# Mutational analysis of a minibinder against a Xylariales phosphoglycerate mutase family protein

The target is a phosphoglycerate mutase family protein from Xylariales.

Target sequence: MAANKKFTYQAVPTFFLHDNEVTGPEFRATTRPSLGLIDRPYETDAQFDPEGKRTQWERFVYFLEHQNQLGQGKVFYKLAFVIRHGEGYHNVKEAEVGRHAWEDYWATVDGDGHSTWSDAHLTEKGKAQAQTLNAFWRDSTVSIKIPLPQKFYTSPLARCLETTKITYSDLNAPADRPFKPMIKERLRERFGVHTCDRRSPRSWIASNYPDYEIEPSLTEADELWKADVRETESEVADRVAKFLDDVFTSDDSYIISLTAHSGLIRALYNVTNHRDVWVSAGALVPVLIKAEVVE

Starting binder sequence: MRDFDFSNTPSAEDVLDAYDSYGDVLDVFENDDASDEAIQRGVNELREAFVKIGYPEVEGMSRKELLQFAWEYLQAYRESQR

Computed backbone of the complex, before any changes:
């Protein structure tokens, strides 16, 4: 009964450097070599790699699979490759005018005659950031055997759709796991007030991203965004928990990609009781999530 | 750890927004056209947010001290919401 499962969530620290680092505006997490996977032994190494010939990532994947087998349908682990979208036009405008001018006025309009930031698109720098991720994947799947995601989830906001597309373009995906990202409303940035967080119509998304899957509940017009009501952090956390409930109930994938936004990512850390990690635009920063069935 | 007062939750979100906005200024202008003016504006906006919610001691803090204070506040705020 997919709709009735409930879980508790805990991020599992000690596998990635960023799990235990203080981050902030001046010390943001970026895409690290090996994605910050710590060089350490796993209890499965003697069984899997007795000759010491496997990469750290190969040994980590084997360990992850072993932990899922030990969970016996009551404890589940998923590695999430978390991507903050590349730089968008709204980021540039806010930085140029400052927070007060942005929040008091510019965030509520669609653009300024020079740029448009309603459902903000990537700047050229934002596209380059995603192209850097693509190069990273192309090299790292070969050189250190980082696994490609088995399932790709993305916010329906244009900047996340384009970041996902560029990041994973022309990689050699297994035939049984083609690149078909799933668009999830629950991965959006905080709803309301800011036009950059207002979604484009479903028909526009379908036309521009025909290879993406769109959940049935996503409406033609954005009915979640309100001009006069801004979602609270508690409300964002609630929908992240529901997103995790859905994914842990319905998706057997244990290595997934999440392309989302700074506020959404902070809520993900909150829901999984991980310390906050401030993620740079266009950065890929993994988190290992444990889910325990409570019912 | 400092003793923070979280009775004004909307103001805590305002501090978080100011903290994030400062980081985005750095991301947008990194290694390029970041002006001392844009950087100083971001720092001043974060300081103002804290003064508004009752922490005038931030007026005397350096940028490094302010960012550490903000981090401590936001960590404590998150713990208070659990």
């Amino acid at each position: 009964m997919a709709a009735n499962k409930k879980f508790t969530y805990q991020a599992v620290p000690t596998f990635f450097l960023h799990d235990n680092e203080v981050t902030g505006p001046e010390f943001r997490a970026t895409t690290r070599p090996s994605l910050g996977l710590i060089d350490r032994p796993y209890e499965t190494d003697a069984q899997f790699d007795p000759e010491g010939k496997r990469t750290q990532w190969e040994r980590f994947v084997y360990f992850l699979e072993h932990q899922n087998q030990l969970g016996q349908g009551k404890v589940f682990y998923k590695l999430a490759f978390v991507i903050r979208h590349g730089e968008g036009y709204h980021n540039v405008k806010e930085a140029e005018v400052g927070r007060h001018a942005w929040e008091d006025y510019w965030a509520t309009v669609d653009g300024d005659g020079h740029s448009t930031w309603s459902d903000a698109h990537l700047t050229e720098k934002g596209k380059a950031q995603a192209q850097t991720l693509n190069a990273f994947w192309r090299d790292s799947t070969v050189s250190i055997k980082i696994p490609l995601p088995q399932k790709f989830y993305t916010s329906p906001l244009a900047r996340c759709l384009e970041t996902t597309k560029i990041t994973y373009s022309d990689l050699n995906a297994p035939a049984d796991r083609p690149f078909k990202p799933m668009i999830k409303e629950r991965l959006r940035e905080r709803f309301g007030v800011h036009t950059c967080d207002r979604r484009s119509p479903r028909s526009w998304i379908a036309s521009n991203y025909p290879d993406y899957e769109i959940e049935p509940s996503l409406t033609e017009a954005d009915e979640l965004w309100k001009a006069d009501v801004r979602e609270t952090e508690s409300e964002v956390a609630d929908r992240v928990a529901k997103f995790l409930d859905d994914v842990f109930t319905s998706d057997d994938s244990y290595i997934i990609s999440l392309t989302a936004h700074s506020g959404l990512i902070r809520a993900l850390y909150n829901v999984t009781n991980h310390r906050d990690v401030w993620v740079s635009a266009g950065a890929l920063v993994p988190v290992l999530i444990k889910a325990e069935v409570v019912e | 750890m400092r003793d923070f007062d979280f009775s004004n939750t909307p103001s805590a979100e305002d501090v978080l927004d100011a903290y994030d906005s400062y980081g985005d200024v750095l991301d947008v202008f990194e290694n390029d056209d970041a002006s001392d003016e844009a950087i100083q504006r971001g720092v001043n906006e974060l300081r103002e947010a804290f003064v508004k919610i009752g922490y005038p001691e931030v007026e005397g803090m350096s940028r490094k001290e302010l960012l550490q204070f903000a981090w401590e506040y936001l960590q404590a705020y998150r713990e208070s919401q659990r």

All structures and binding effects described here are predicted by computation, and none has been measured experimentally.

## 1. R41F

R41F is a far poorer predicted binder than the starting design and is discarded. Arg41, on binder helix 2, hydrogen-bonds to the backbone of target Ala95 and Glu96 and rests against Gly98. Phenylalanine cannot donate these bonds, which may explain why the variant cannot be placed reliably on the target.

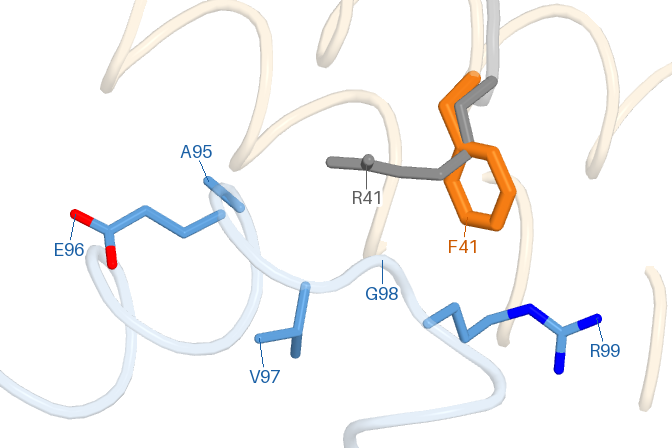
R41F near target Ala95, Glu96 and Gly98, with the old side chain in gray, the new one in orange and target residues in blue. Only one of the repeated predictions is pictured each time, with dashes for its possible hydrogen bonds; a bond that most other predictions lack is treated as absent in the text.

## 2. L26P

L26P also gives a much poorer predicted binder, so leucine stays. Leu26, on binder helix 1, lies against target Glu26, whereas proline only grazes target Arg28. The hydrogen bond from binder Asp20 to target Trp278 disappears, as does the salt bridge from binder Asp27 to target Arg84. Proline lacks a backbone amide hydrogen and probably distorts the helix carrying these residues.

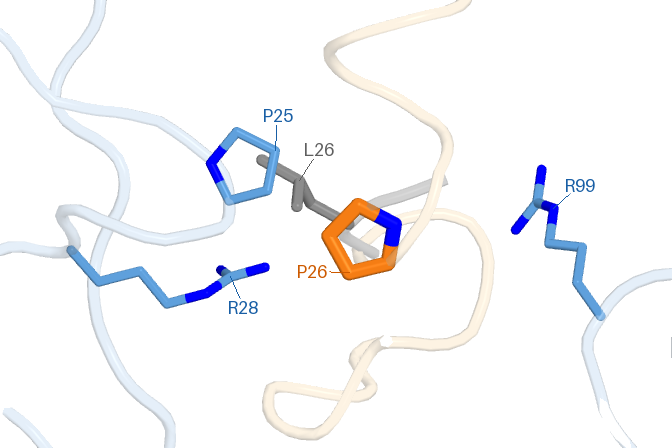
L26P near target Pro25, Arg28 and Arg99, with the old binder superposed on the new pose.

## 3. D17E

With D17E, predicted binding is essentially unchanged, and the mutation is not kept. Either acid at this helix 1 position forms a salt bridge with target Arg190 while sitting near the like charge of target Glu103. The extra methylene appears to leave that balance of attraction and repulsion intact.

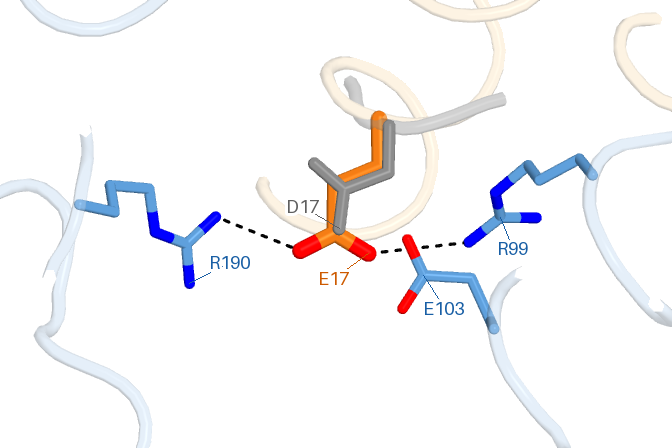
D17E with target Arg99, Glu103 and Arg190.

## 4. E13Q/L16A/V28A

The helix 1 variant E13Q/L16A/V28A is a far poorer predicted binder, and the starting design remains the best so far. Binder Gln13 still meets target Glu233 and also touches Arg190, but Ala16 scarcely reaches target Arg266, against which leucine rested. Binder Val28 nestles among target Asn91, Val92 and Ala95 and makes a backbone hydrogen bond to Lys125; alanine holds none of these. Lost nonpolar surface is a likely cause, although the mutations are not tested separately.

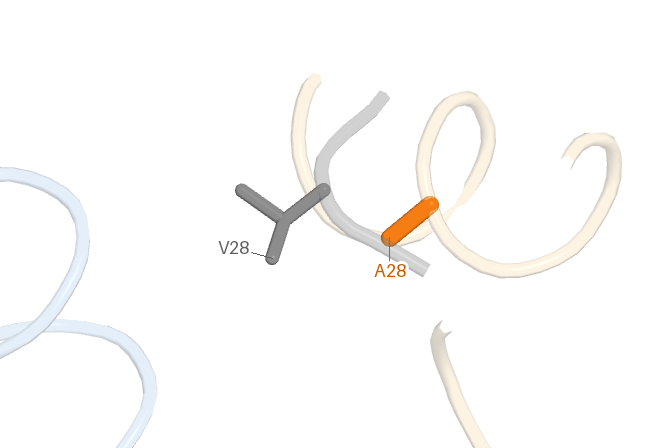
V28A, with the old binder superposed on the new pose and no target residue near enough to draw.

## 5. S21H

S21H yields a better predicted binder and becomes the best design so far. Ser21, on binder helix 1, hydrogen-bonds to target Glu94 and touches Arg99. Histidine preserves both interactions, lies against target Glu94 and Gly98, and adds a hydrogen bond to the Arg99 backbone. Its ring seems to fill space that serine leaves empty while remaining polar enough for these charged surroundings.

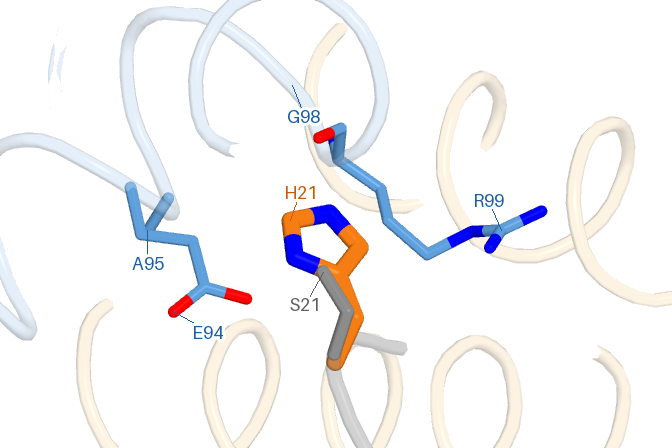
S21H with target Glu94, Ala95, Gly98 and Arg99.

## 6. L74M

Adding L74M to the S21H design produces a comparable predicted binder, and leucine is retained. Neither side chain at this helix 4 position engages the target consistently, which fits a neutral exchange of similar hydrophobic residues. Binder Leu16 loses contact with target Arg266 at no evident cost.

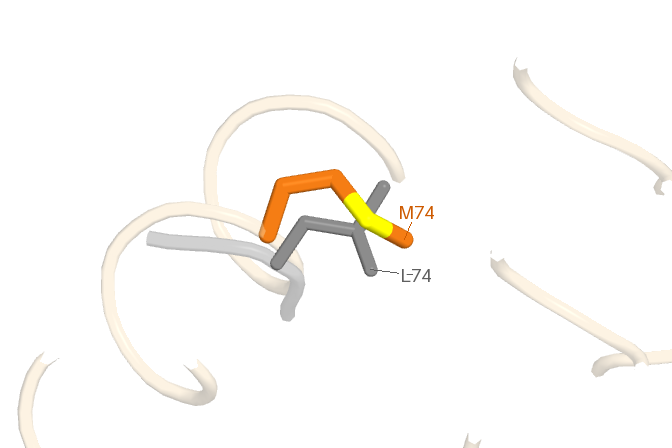
L74M, with no target residue close enough to be shown.

## 7. Y22R/D24E/V28N

Y22R/D24E/V28N is a much poorer predicted binder than the S21H design and is dropped. On binder helix 1, position 22 is marginal to the interface as either tyrosine or arginine, and Glu24 preserves the salt bridge that aspartate makes with target Arg84. The clearest change is at binder Asn28, which merely brushes target Glu87 and Ala95. A polar amide may suit this site less well than valine, though the other mutations could contribute.

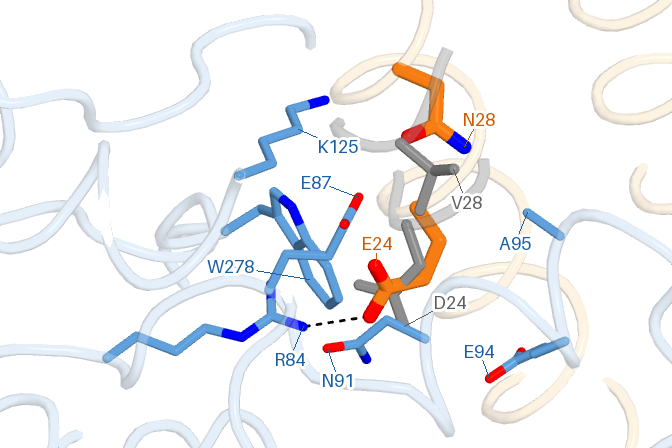
D24E and V28N amid target Arg84, Glu87, Asn91, Ala95 and Trp278.

## 8. A18F/Y19F/R78N

A far poorer predicted binder results from A18F/Y19F/R78N, which is not carried forward. On helix 1, Phe18 makes less contact with target Arg99 than alanine does, and Phe19 meets target Pro25 instead of Trp278. Arg78, on binder helix 4, forms a salt bridge with target Asp276, bonds to the His274 backbone and leans on Asn270, whereas the short, neutral asparagine hardly reaches Asp276. Losing this anchor plausibly accounts for part of the decline.

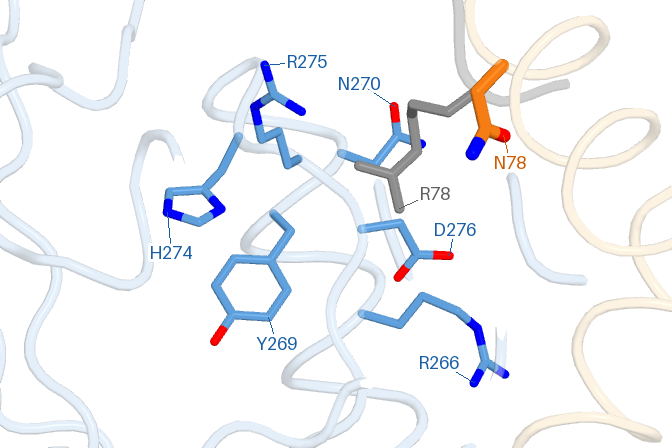
R78N with target Arg266, Asn270, His274 and Asp276.

## 9. G23L/V28I/D32G

G23L/V28I/D32G is neither a better nor a poorer predicted binder, so the S21H design stands. On helix 1, Leu23 contacts target Glu26, Arg28 and Trp278, where glycine offers little. Binder Ile28 stays against target Asn91 and Ala95 but gives up Val92 and Lys125, while loop position 32 has no stable contact in either form. Binder Tyr19 loses its contact with target Trp278, and binder Asp20 its hydrogen bond to that ring. Gains and losses may cancel.

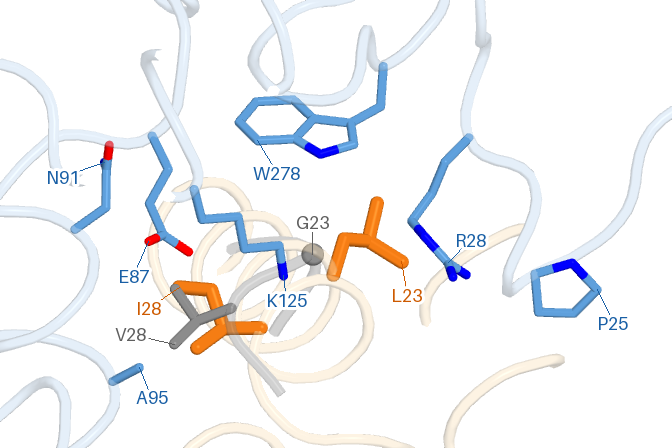
V28I and G23L with target Arg28, Asn91, Ala95 and Trp278.

## 10. A18L/D27E/Q68H

A18L/D27E/Q68H makes the design a far poorer predicted binder and is rejected. Asp27, on binder helix 1, pairs with target Arg28, hydrogen-bonds to Ser280 and the Ala281 backbone, and bonds to Lys125 through its own backbone. Glutamate replaces this network with a salt bridge to target Arg84, suggesting that the longer acid fits poorly. The binder also shifts, Leu18 loses target Arg99, and position 68 on helix 4 trades target Phe27 for Pro25, so the cause may be shared.

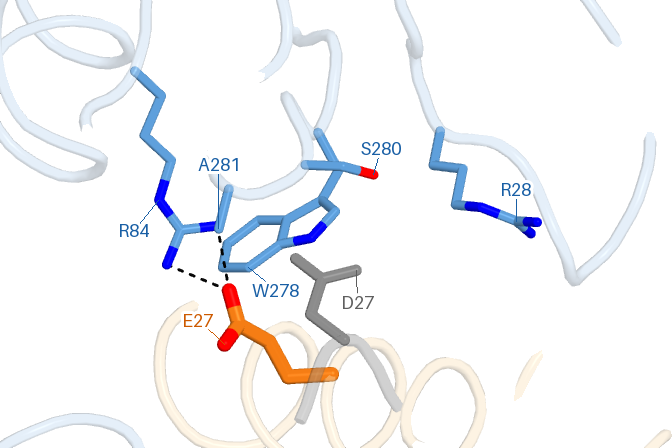
D27E with target Arg28, Arg84, Trp278, Ser280 and Ala281.

## 11. Y19F/V28F/R82H

Relative to the best design so far, Y19F/V28F/R82H is a poorer predicted binder and is set aside. Binder Phe19 retains target Trp278 and adds Phe27. Binder Phe28 keeps the backbone bond to target Lys125 but leaves Asn91, Val92 and Ala95 for Glu87, perhaps because the ring is too large for the site valine occupies. At the binder's C terminus, His82 loses the hydrogen bond that arginine makes with target Asn273, which may also matter.

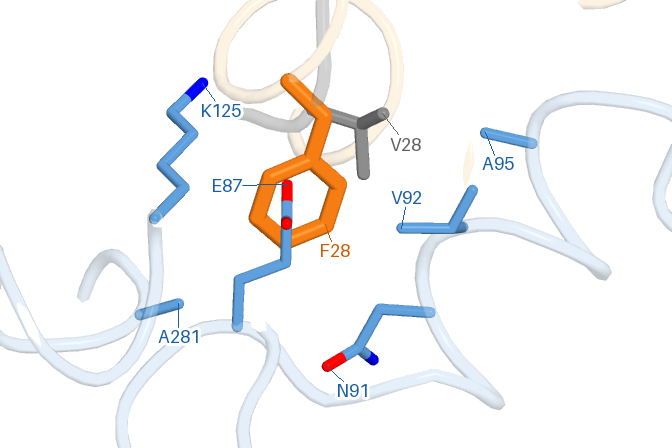
V28F with target Glu87, Asn91, Val92, Ala95 and Lys125.

## 12. F29Y

F29Y leaves predicted binding about the same and is not adopted. Both rings, at the end of binder helix 1, rest on target Ala95, and the added hydroxyl finds no partner on the target.

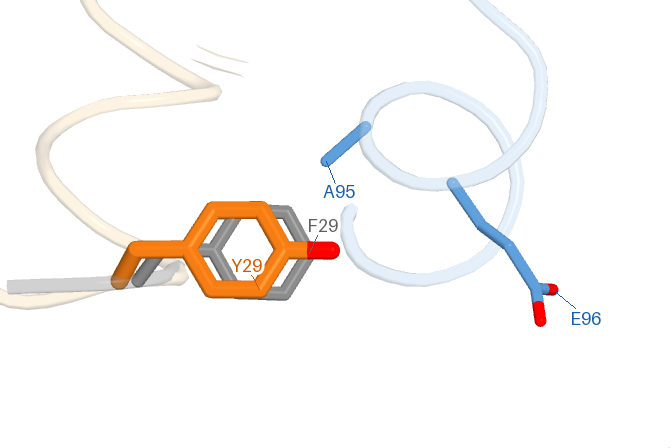
F29Y beside target Ala95 and Glu96.

## 13. D20P/V25I/R78Y

The variant D20P/V25I/R78Y is a much poorer predicted binder and is discarded. No reliable complex emerges, so only the original contacts can be interpreted. Proline removes the carboxylate through which binder Asp20 engages target Arg266 and Trp278, and may kink helix 1. Binder Tyr78 cannot reproduce the arginine's salt bridge with target Asp276. Either change seems more disruptive than enlarging binder Val25 beside target Ala95, but none is isolated.

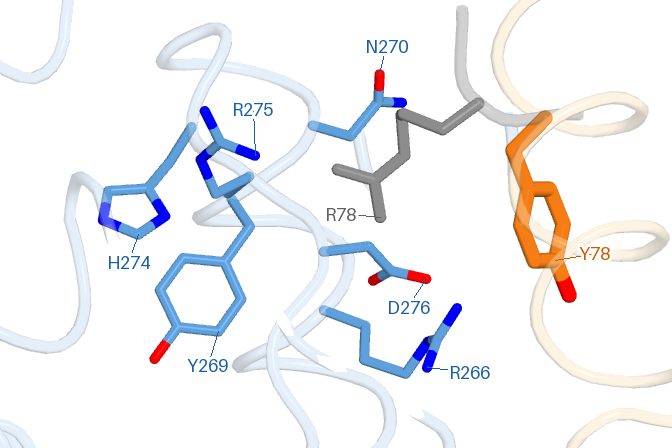
R78Y near target Arg266, Asn270, His274 and Asp276.

## 14. D20L/V25S/E48K

D20L/V25S/E48K gives a poorer predicted binder, leaving the S21H design in place. Binder Leu20 touches target Arg99 and Trp278 but cannot form the salt bridge with Arg266. Binder Ser25 loses contact with target Ala95, and Lys48 on helix 2 gives up a marginal contact with target His100. The binder shifts, and its His21 no longer bonds to target Glu94. The original acid and valine may together help to position helix 1.

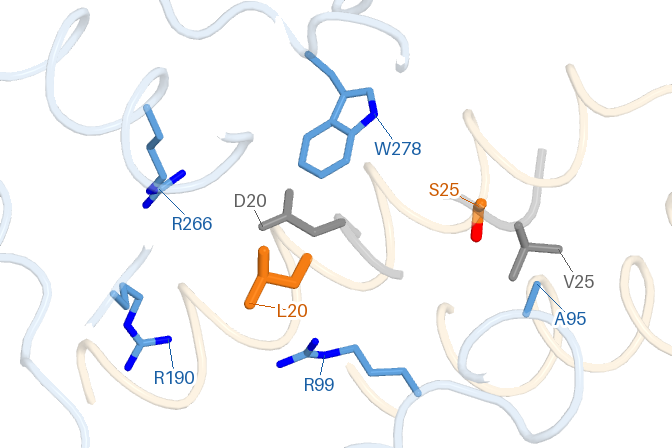
D20L and V25S with target Ala95, Arg99, Arg266 and Trp278.

## 15. L26F/E30R/R63F

With L26F/E30R/R63F, the design becomes a far poorer predicted binder, and none of the mutations is kept. Beforehand, binder Leu26 lies against target Glu26 and Arg28, binder loop residue Glu30 pairs with that same arginine, and Arg63 on helix 4 grazes target Glu26. The variant has no dependable modelled placement. Charge reversal at position 30 probably repels target Arg28, and a ring at position 26 could crowd the same loop.

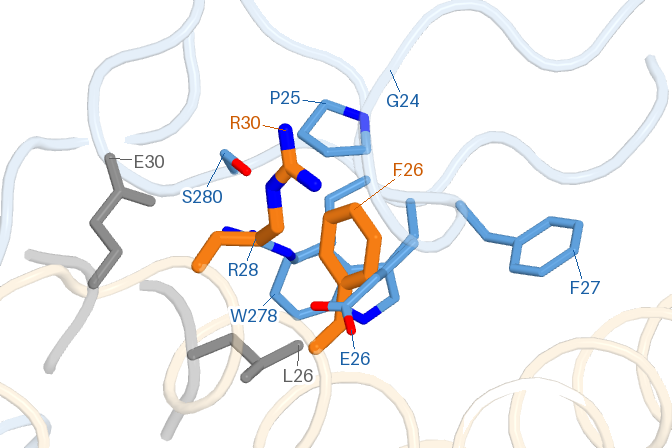
E30R and L26F near target Glu26, Phe27 and Arg28, with the variant superposed on the earlier design's pose.

## 16. D24N/L26V/Q68A

D24N/L26V/Q68A is a better predicted binder than the S21H design, and all three mutations are kept. Binder Asp24 forms a salt bridge with target Arg84 but sits near the negative charge of Glu94. Neutral asparagine instead hydrogen-bonds to the side chain and backbone of target Asn91. The smaller binder residues Val26 and Ala68 still touch target Arg28 and Phe27, respectively.

Elsewhere, binder Trp71 and Arg78 gain bonds to the backbone of target Asp276 and Tyr269, while binder His21 and Arg41 lose theirs to target Arg99 and Glu96. Replacing repulsion with hydrogen bonds at position 24 is a plausible source of the gain, but no variant tests it alone.

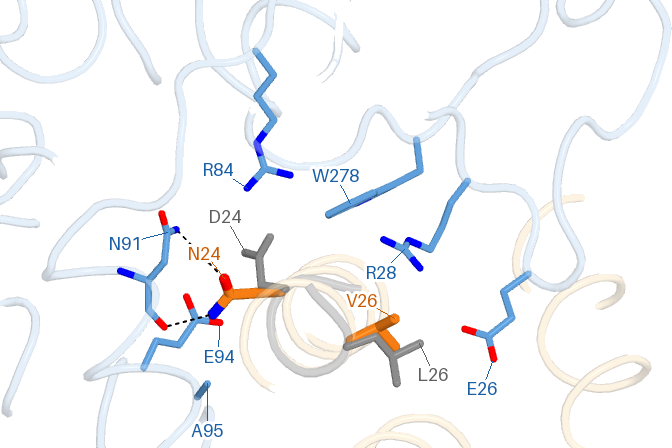
D24N and L26V with target Arg28, Arg84, Asn91 and Glu94.

## Final design and target preferences

The best design overall is S21H/D24N/L26V/Q68A, a far better predicted binder than the starting design, with a confidently modelled interface.

Final binder sequence: MRDFDFSNTPSAEDVLDAYDHYGNVVDVFENDDASDEAIQRGVNELREAFVKIGYPEVEGMSRKELLAFAWEYLQAYRESQR

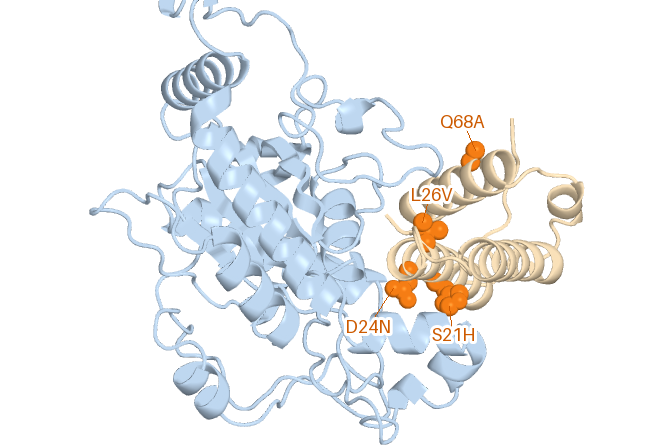
The final complex, with the target in pale blue, the binder in pale orange and side chains that differ from the start as orange spheres.

The predictions favor an interface carried by binder helix 1, with acids facing the target's arginines: Asp20 at target Arg266, Asp27 between target Arg28 and Arg84, and Glu30 in the following loop, also at Arg28. Near target Glu94, they favor polar side chains without negative charge, namely histidine at binder position 21, the only gain traced to a single mutation, and probably asparagine at 24. The patch around target Ala95 appears to suit compact hydrophobic residues at binder positions 25 and 28. Binder Arg41 and Arg78 supply long hydrogen-bond donors that reach the target backbone.

The predictions disfavor proline in helix 1 and phenylalanine at binder position 41. With less certainty, since the evidence comes from combined mutations, they also disfavor replacing binder Asp20 or Arg78, lengthening Asp27, reversing the charge of Glu30, and placing a very small, polar or aromatic residue at position 28.